Mutations in a nanobody modelled against a phage tail assembly chaperone

The starting design was a nanobody (VHH) of 118 residues, which sat across strands and a neighboring loop of its target, phage tail assembly chaperone protein E (also listed as 41 or 14). All structures and outcomes here were computed, so experiments might show different effects on binding.

Target sequence: MAFRLSKTRTFTATVHVGEESFVATFRALPDAQLSEFDAPGAETQKSFLRRVIAGLDGLLDDQDLPLGFSRELLEDLLDYSDLRVAMLGAYHTGFYRAKAGN

Starting design: EVQLVESGGGLVQPGGSLRLSCAASGYDFSNNWMGWYRQAPGKGREFVAAISFAGFTTYADSVKGRFTISRDNSKNTVYLQMNSLRAEDTAVYYCAALGGYRNKFAYWGQGTQVTVSS

The two are predicted to dock like this:
């Protein structure tokens, strides 16, 4: 089957946080768009994740009720450095895993 | 048009089992939770269980260990296996899909009656 190069490419990856996890849907950015995210620091991490996150699945509130994907939910997650790092790791691992197979 | 269609309700004796099904159509429920609520006569609608597209589950305390939710994404169908049924499980069971902001289930089925009695 021939490969289709879509205008928007996405993949999913599991984000691990200790013994818990959720799934993110990421937009795969072409290398040409990565240079704007070269600066270190939290705001660059947040800007990158805002650009690439297209969905969040499997999140619960503190009463174990489902949380649906929204801009507000994303911003709540982005405010924690450990969650940002976990999501960044999932993006990079997931991007290479999709290309290499698993 | 979004439709959620429940089936599998009925009359069962205490200690018995039922399996409910909910087929969804007319919407792409990817990255979305589906679940079950129930309403007993004279009471408000209460959460029973939910399952995410990726298979994460959550249950109300009153049903943990007795009910199992599962999902077949190829058919957009959610199942509720109800074991060790009790009289207090008697209710109309509603299939629901999360479609709105923050814990707002926006799509609902018509409901299926489950009656647990001798």
């Amino acid at each position: 089957m021939a490969f289709r190069l879509s205008k928007t490419r996405t993949f999913t990856a599991t984000v691990h946080v200790g013994e818990e996890s959720f799934v993110a849907t990421f937009r795969a950015l072409p290398d040409a768009q990565l240079s704007e995210f070269d600066a270190p620091g939290a705001e660059t991490q947040k800007s990158f994740l805002r650009r690439v996150i297209a969905g969040l699945d499997g999140l619960l509130d503190d009463q174990d009720l489902p949380l649906g994907f929204s801009r507000e939910l994303l911003e709540d997650l982005l405010d924690y450095s450990d969650l940002r790092v976990a999501m960044l790791g999932a993006y990079h691992t997931g991007f290479y895993r999709a290309k290499a197979g698993n | 048009e979004v439709q959620l269609v429940e089936s599998g309700g009925g009359l069962v004796q205490p200690g018995g089992s039922l399996r409910l099904s909910c087929a969804a159509s007319g919407y792409d429920f990817s990255n979305n939770w589906m679940g079950w609520y129930r309403q007993a006569p004279g009471k408000g609608r209460e959460f029973v269980a939910a399952i995410s597209f990726a298979g994460f589950t959550t249950y109300a305390d009153s049903v943990k260990g007795r009910f199992t939710i599962s999902r077949d994404n190829s058919k957009n169908t959610v199942y509720l296996q109800m074991n060790s049924l009790r009289a207090e499980d008697t209710a109309v069971y509603y299939c629901a899909a999360l479609g709105g902001y923050r814990n707002k289930f926006a799509y609902w089925g018509q409901g299926t009656q489950v009656t647990v009695s001798s």

Residues are numbered sequentially along each chain, without an antibody numbering scheme. The binder's CDR2 covered the strands. Its Phe56 lay against target Ser21, Phe22, Val23 and Gly58, its Ala54 touched target Val23, and both Ser52 and the backbone of Ala54 hydrogen bonded to target Asp57. Nearby, Asn31 in CDR1 hydrogen bonded to target Thr25.

Along the loop, binder Trp33 rested on target Gly58, Leu60 and Pro66. Binder Thr58 also met Leu60 and Pro66, and hydrogen bonded to the backbone of target Asp64. Framework Phe47 touched target Leu65, and Tyr101 in CDR3 reached target Glu72.

The first design, Phe56Asp + Asn103Gln, gave a large predicted loss against the start. It could not be placed reliably on the target, so its contacts were unknown. Binder Asn103 had made no steady contact, whereas Phe56 had covered a partly nonpolar patch. Burying a carboxylate there would probably be costly, although the two mutations were not separated.

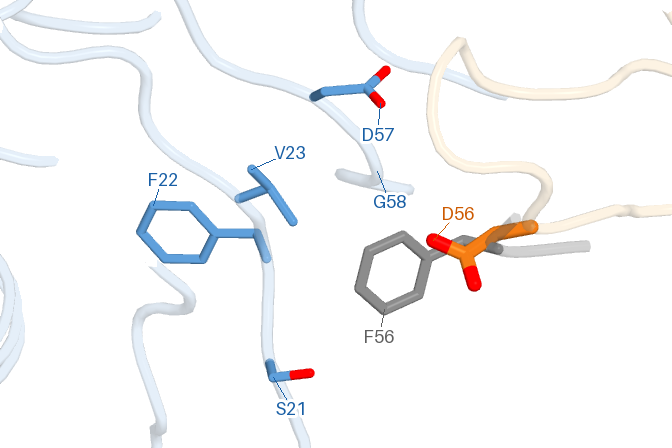
Phe56Asp beside target Ser21, Phe22, Val23, Asp57 and Gly58, with the old side chain in gray, the new one in orange and target residues in blue. Only one of the repeated predictions is pictured each time, with dashes for its possible hydrogen bonds; only those that persist from model to model count as bonds in the text.

With Phe56Gly alone, the modelled interaction got weaker than at the start. Glycine removed the ring that had lain on target Ser21, Phe22, Val23 and Gly58, and no dependable pose emerged. Lost packing was a likely cause, perhaps along with a more flexible CDR2.

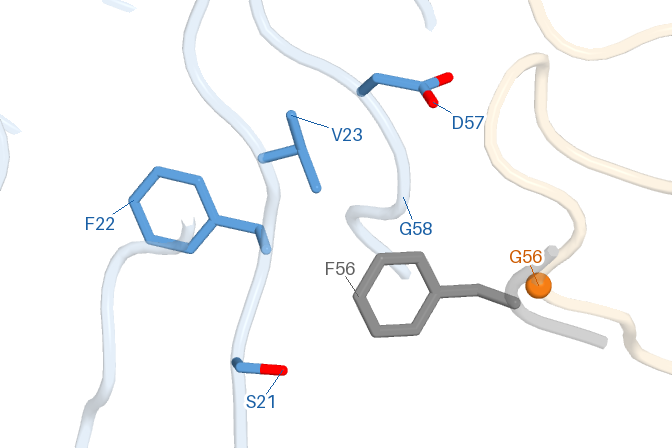
Phe56Gly with target Ser21, Phe22, Val23, Asp57 and Gly58.

Phe56Asn + Leu98Ala was strongly disfavored by the calculation relative to the start. A small polar amide replaced the ring, while binder Leu98, which had only grazed target Pro66, Leu67 and Gly68, was shortened. Both mutations removed nonpolar surface, and with the pose uncertain, the loss could not be divided between them.

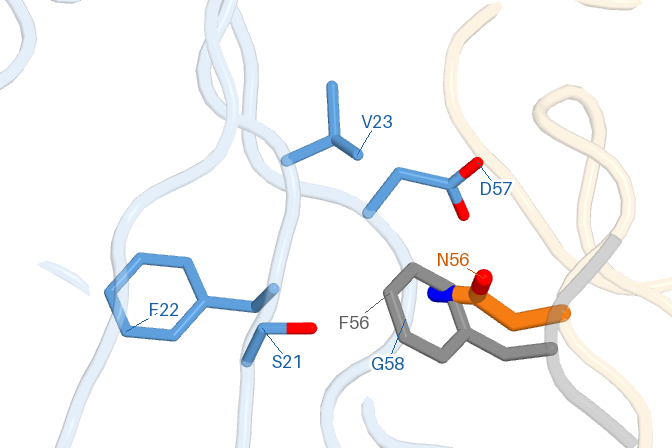
Phe56Asn near target Ser21, Phe22, Val23 and Gly58.

Phe56Tyr + Thr58Arg + Leu98Tyr brought a predicted loss against the start. Tyrosine kept a ring at binder position 56, but arginine put a long charged chain where threonine had fitted against target Leu60 and Pro66, and position 98 grew bulkier. There was no trustworthy pose, and the design left open whether Tyr56 alone would be tolerated.

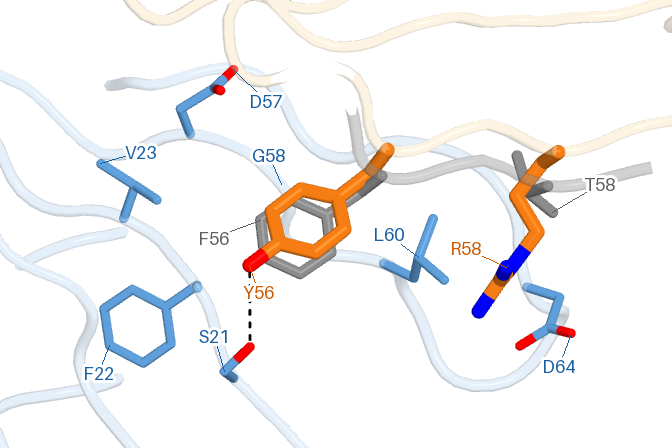
Phe56Tyr + Thr58Arg among target Ser21, Phe22, Val23, Gly58, Leu60 and Asp64.

Trp33Met + Ala54Asn + Phe56Asn made the modelled interaction much weaker than the starting one. The binder gave up one ring on target Leu60 and Pro66 and another on the strand around Phe22, and gained a polar group beside target Val23. Its placement became uncertain, plausibly because both patches lost packing at once.

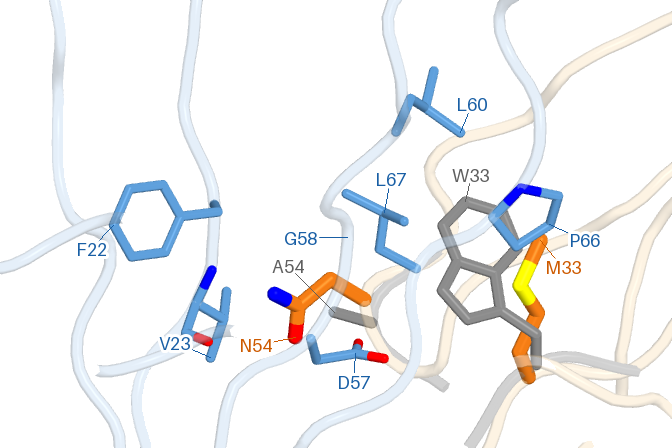
Trp33Met + Ala54Asn, with the variant laid onto the earlier design's pose, near target Val23, Asp57, Gly58, Leu60 and Pro66.

For Thr58Val + Arg102Lys + Asn103Pro, the result was a large predicted loss from the start. Valine matches threonine in shape but lacks the hydroxyl that presumably bonded to the backbone of target Asp64. Binder Arg102 had only brushed target Leu67 and Glu72, while proline at 103 could have distorted CDR3. No reliable pose was available to distinguish these possibilities.

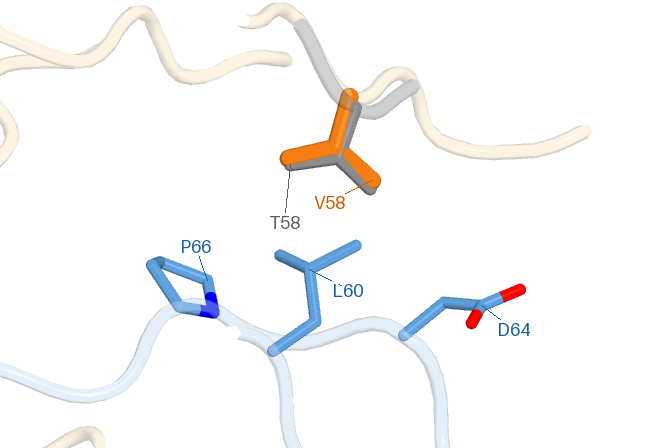
Thr58Val with target Leu60, Asp64 and Pro66.

Phe56Leu on its own was strongly disfavored by the calculation compared with the start. Although leucine is hydrophobic, the binder no longer had a well-defined position. A flat ring may suit the surface around target Val23 and Gly58 better than a branched chain. The contacts did not explain why leucine fared worse than glycine.

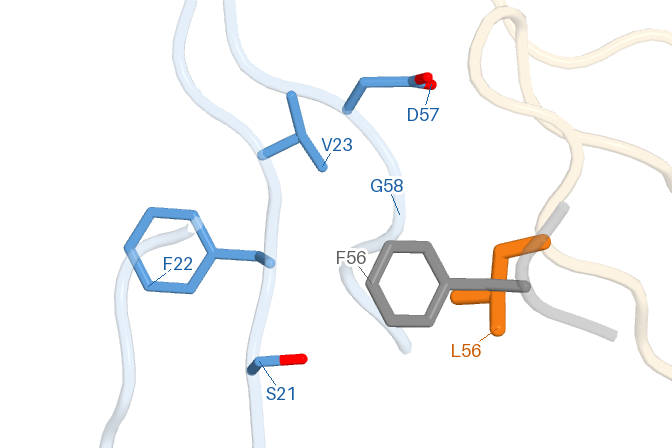
Phe56Leu beside target Ser21, Phe22, Val23 and Gly58.

Phe56Leu + Asn103Ile left the modelled interaction much weaker than at the start. The pose was again unresolved. Adding a hydrophobic side chain at binder position 103, which had no steady partner on the target, did not make up for the replacement of Phe56.

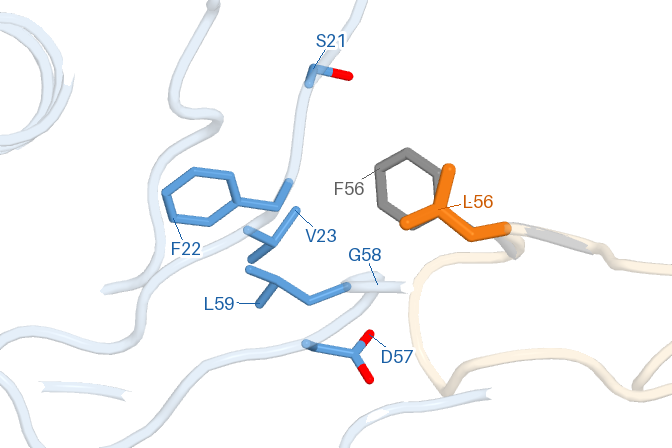
Phe56Leu, with the variant laid onto the earlier design's pose, near target Ser21, Phe22, Val23, Gly58 and Leu59.

Phe56Thr + Arg102Leu + Asn103Met produced a large predicted loss against the start. Threonine probably covered too little of the strand surface that the ring had occupied, though the two CDR3 mutations, which removed a charge and an amide, may have contributed. The new contacts could not be established, and the start remained the best design so far.

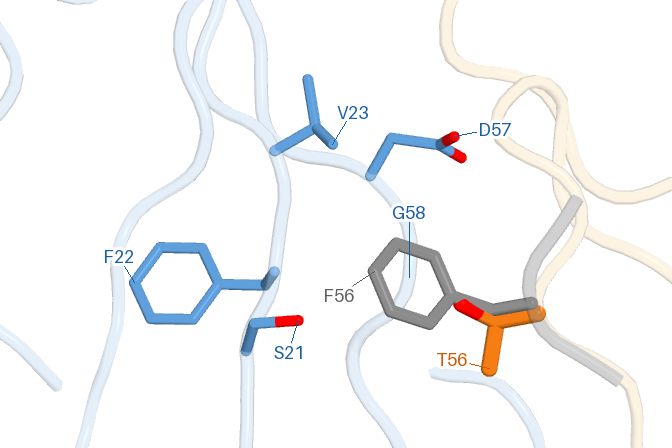
Phe56Thr with target Ser21, Phe22, Val23 and Gly58.

Gly100Asn gave a predicted gain over the start. Binder Gly100 had made no steady contact, whereas asparagine lightly touched target Gly68, Phe69 and Ser70. A small amide may suit this stretch of loop, with its backbone groups and serine, and replacing glycine may also have steadied CDR3. The mutation was carried forward in the new best design so far.

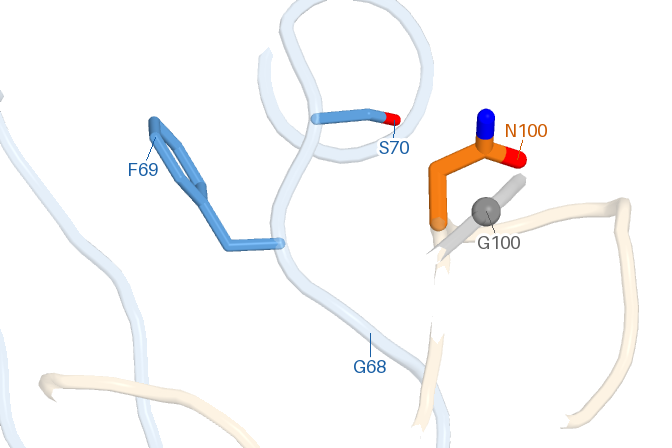
Gly100Asn, with the old binder laid onto the new pose, beside target Gly68, Phe69 and Ser70.

Made on the Asn100 design, Asn32Asp + Ala54Arg + Asn100Leu was strongly disfavored by the calculation. Binder Arg54 kept the backbone hydrogen bond to target Asp57 and lay against Thr12, Val23 and Asp57. However, binder position 32 lost its light contact with target Asp57 and Phe69, and position 100 lost its contact with the loop. Elsewhere, binder Asn31 let go of target Thr25 and Gly55, and binder Phe53 lost a backbone hydrogen bond to target Asp57, although Phe56 gained packing on that residue. Repulsion between the new Asp32 and target Asp57 was one possible cause, but no mutation was isolated.

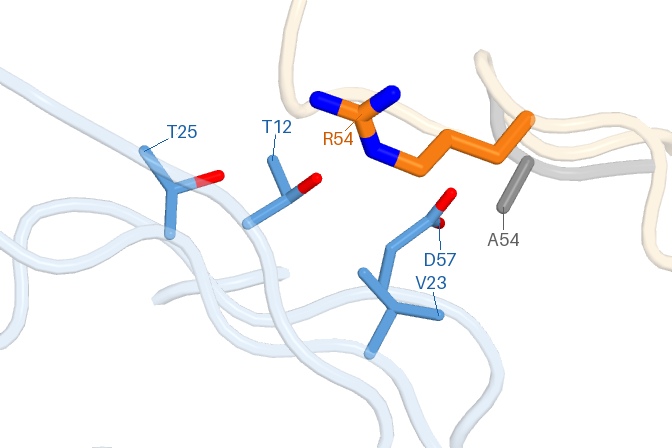
Ala54Arg with target Thr12, Val23, Thr25 and Asp57.

With Asn31Ile + Thr58Lys, the modelled interaction got much weaker than in the best design so far. Isoleucine could not reproduce an amide's hydrogen bond to target Thr25, and lysine was probably too long for threonine's place by target Leu60, Asp64 and Pro66. The pose was too uncertain to confirm either idea.

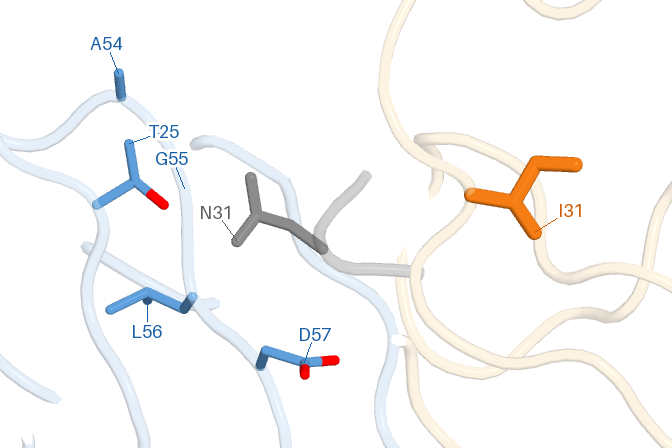
Asn31Ile, with the variant laid onto the earlier design's pose, near the target's Thr25, Ala54, Gly55, Leu56 and Asp57.

Trp33Phe caused a large predicted loss relative to the Asn100 design. There, binder Trp33 had both rested on target Gly58, Leu60 and Pro66 and hydrogen bonded to the backbone of target Leu67. Phenylalanine kept the same packing partners but lost the bond, having no ring NH to donate. This suggested that the indole's hydrogen bond mattered, perhaps together with its larger surface.

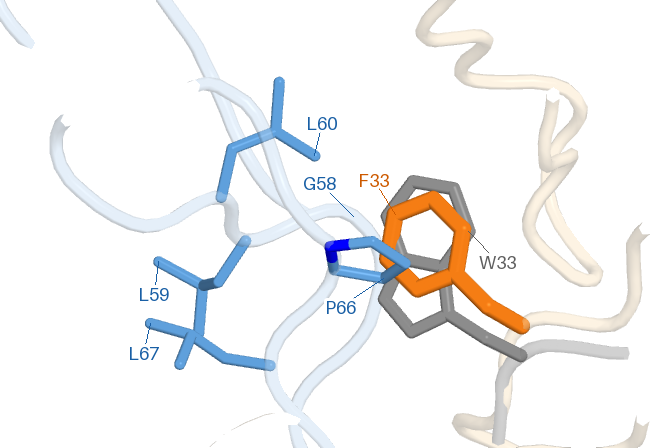
Trp33Phe among target Gly58, Leu59, Leu60, Pro66 and Leu67.

Ala54Phe + Gly99Glu was favored by the calculation over the Asn100 design. Where alanine had packed only against target Val23, the ring also reached Thr12 and Asp57, and the backbone hydrogen bond to Asp57 survived. Binder Glu99 found no steady partner. Binder Phe47, Tyr101 and Asn103 gained packing on target Pro66, Phe69 and Leu67 respectively, while Asn31 lost its bond to target Thr25 and Tyr101 left target Glu72. Wider coverage of the strands was a plausible explanation, but Glu99 might also have helped by reshaping CDR3. Both mutations were kept.

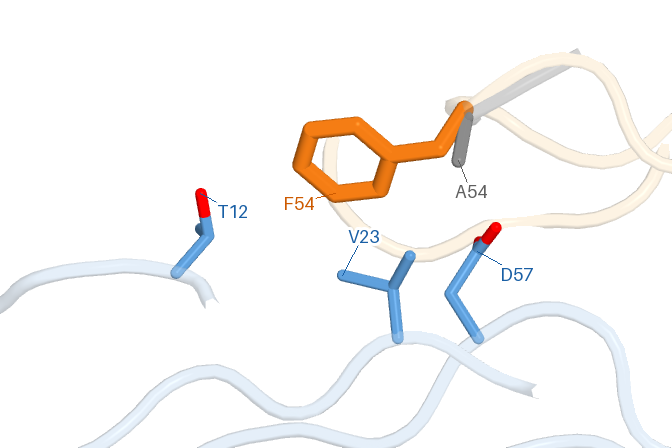
Ala54Phe beside target Thr12, Val23 and Asp57.

Phe56Leu, now made on the design carrying Phe54, Glu99 and Asn100, gave a large predicted loss. Without the ring on target Ser21, Phe22, Val23 and Gly58, the binder again had no dependable placement. The nearby Phe54 apparently could not stand in for it.

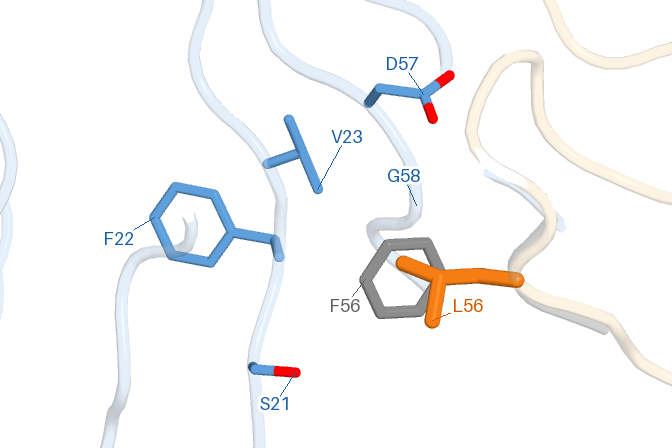
Phe56Leu with target Ser21, Phe22, Val23, Asp57 and Gly58.

Gly55Glu + Tyr101Ser + Lys104Arg made the modelled interaction stronger than in the best design so far. None of the new residues touched the target steadily. Binder position 55 lost a slight contact with target Asp57, and position 101 gave up both packing and a backbone-to-backbone hydrogen bond with target Phe69. Binder Asn100 settled against target Gly68, while Phe47 lost its contact with target Pro66. These contacts did not readily explain the gain. All three mutations were carried forward.

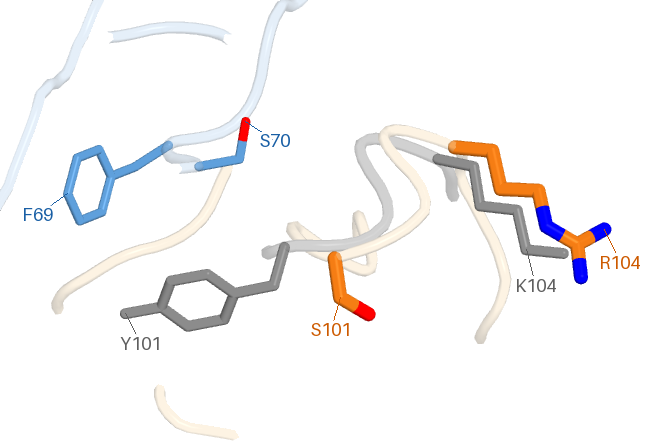
Tyr101Ser + Lys104Arg with target Phe69 and Ser70.

Added to that design, Ala50Ile + Asn103Thr was strongly disfavored by the calculation. Binder Ala50 had just reached target Pro66, and Asn103 by now lay against target Leu67 and hydrogen bonded to the backbone of Gly68. Isoleucine may have crowded the proline, or threonine may have been too short to keep the bond. The pose was not reliable enough to tell.

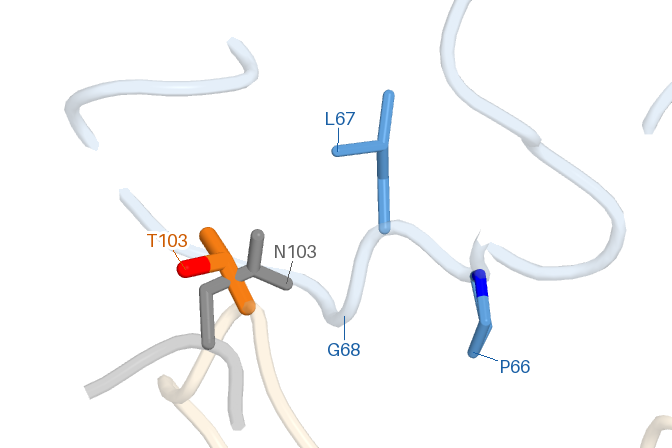
Asn103Thr near target Pro66, Leu67 and Gly68.

The best design overall carried Ala54Phe + Gly55Glu + Gly99Glu + Gly100Asn + Tyr101Ser + Lys104Arg. It showed a large predicted gain over the start, and its interface was modelled with confidence.

Final design: EVQLVESGGGLVQPGGSLRLSCAASGYDFSNNWMGWYRQAPGKGREFVAAISFFEFTTYADSVKGRFTISRDNSKNTVYLQMNSLRAEDTAVYYCAALENSRNRFAYWGQGTQVTVSS

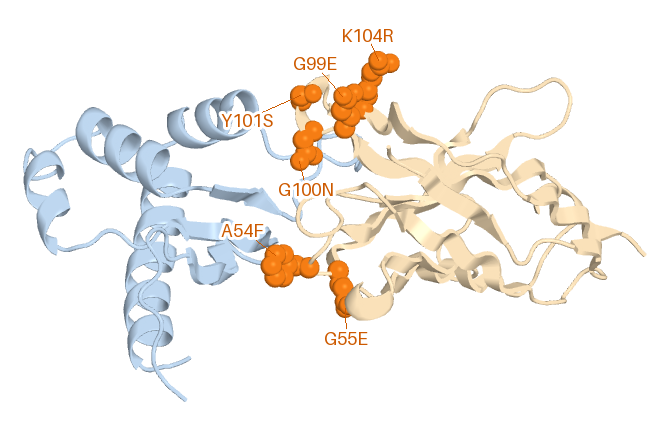
The whole final complex, with the target in pale blue, the binder in pale orange and the side chains that differ from the start as orange spheres.

On the target's strands, the predictions favored aromatic packing with hydrogen bonds to Asp57 alongside. The clearest preference was for binder Phe56 over target Ser21, Phe22, Val23 and Gly58. Every design that replaced it lost ground, although only glycine and leucine were tested alone. Binder Phe54, favored together with Glu99, extended the packing to target Thr12, while binder Ser52 and the backbones of Phe53 and Phe54 held target Asp57.

On the target's loop, the predictions favored side chains that could both pack and hydrogen bond to backbone. Binder Trp33 did so, covering target Leu60 and Pro66 and bonding to Leu67, and phenylalanine was a poor substitute. Binder Thr58 and Asn103 bonded to target Asp64 and Gly68 respectively, though they were only ever changed in combination. Asparagine was preferred to glycine at binder position 100, ending against target Gly68 and Phe69, and binder Phe47 and Phe105 completed the packing on target Leu65 and Pro66.

The predictions argued most directly against small or aliphatic replacements for binder Phe56 and against removing the indole at 33. Less certainly, because the mutations came in groups, they disfavored polar side chains at 56, long charged ones or valine at 58, an acid at 32 and added bulk at 50.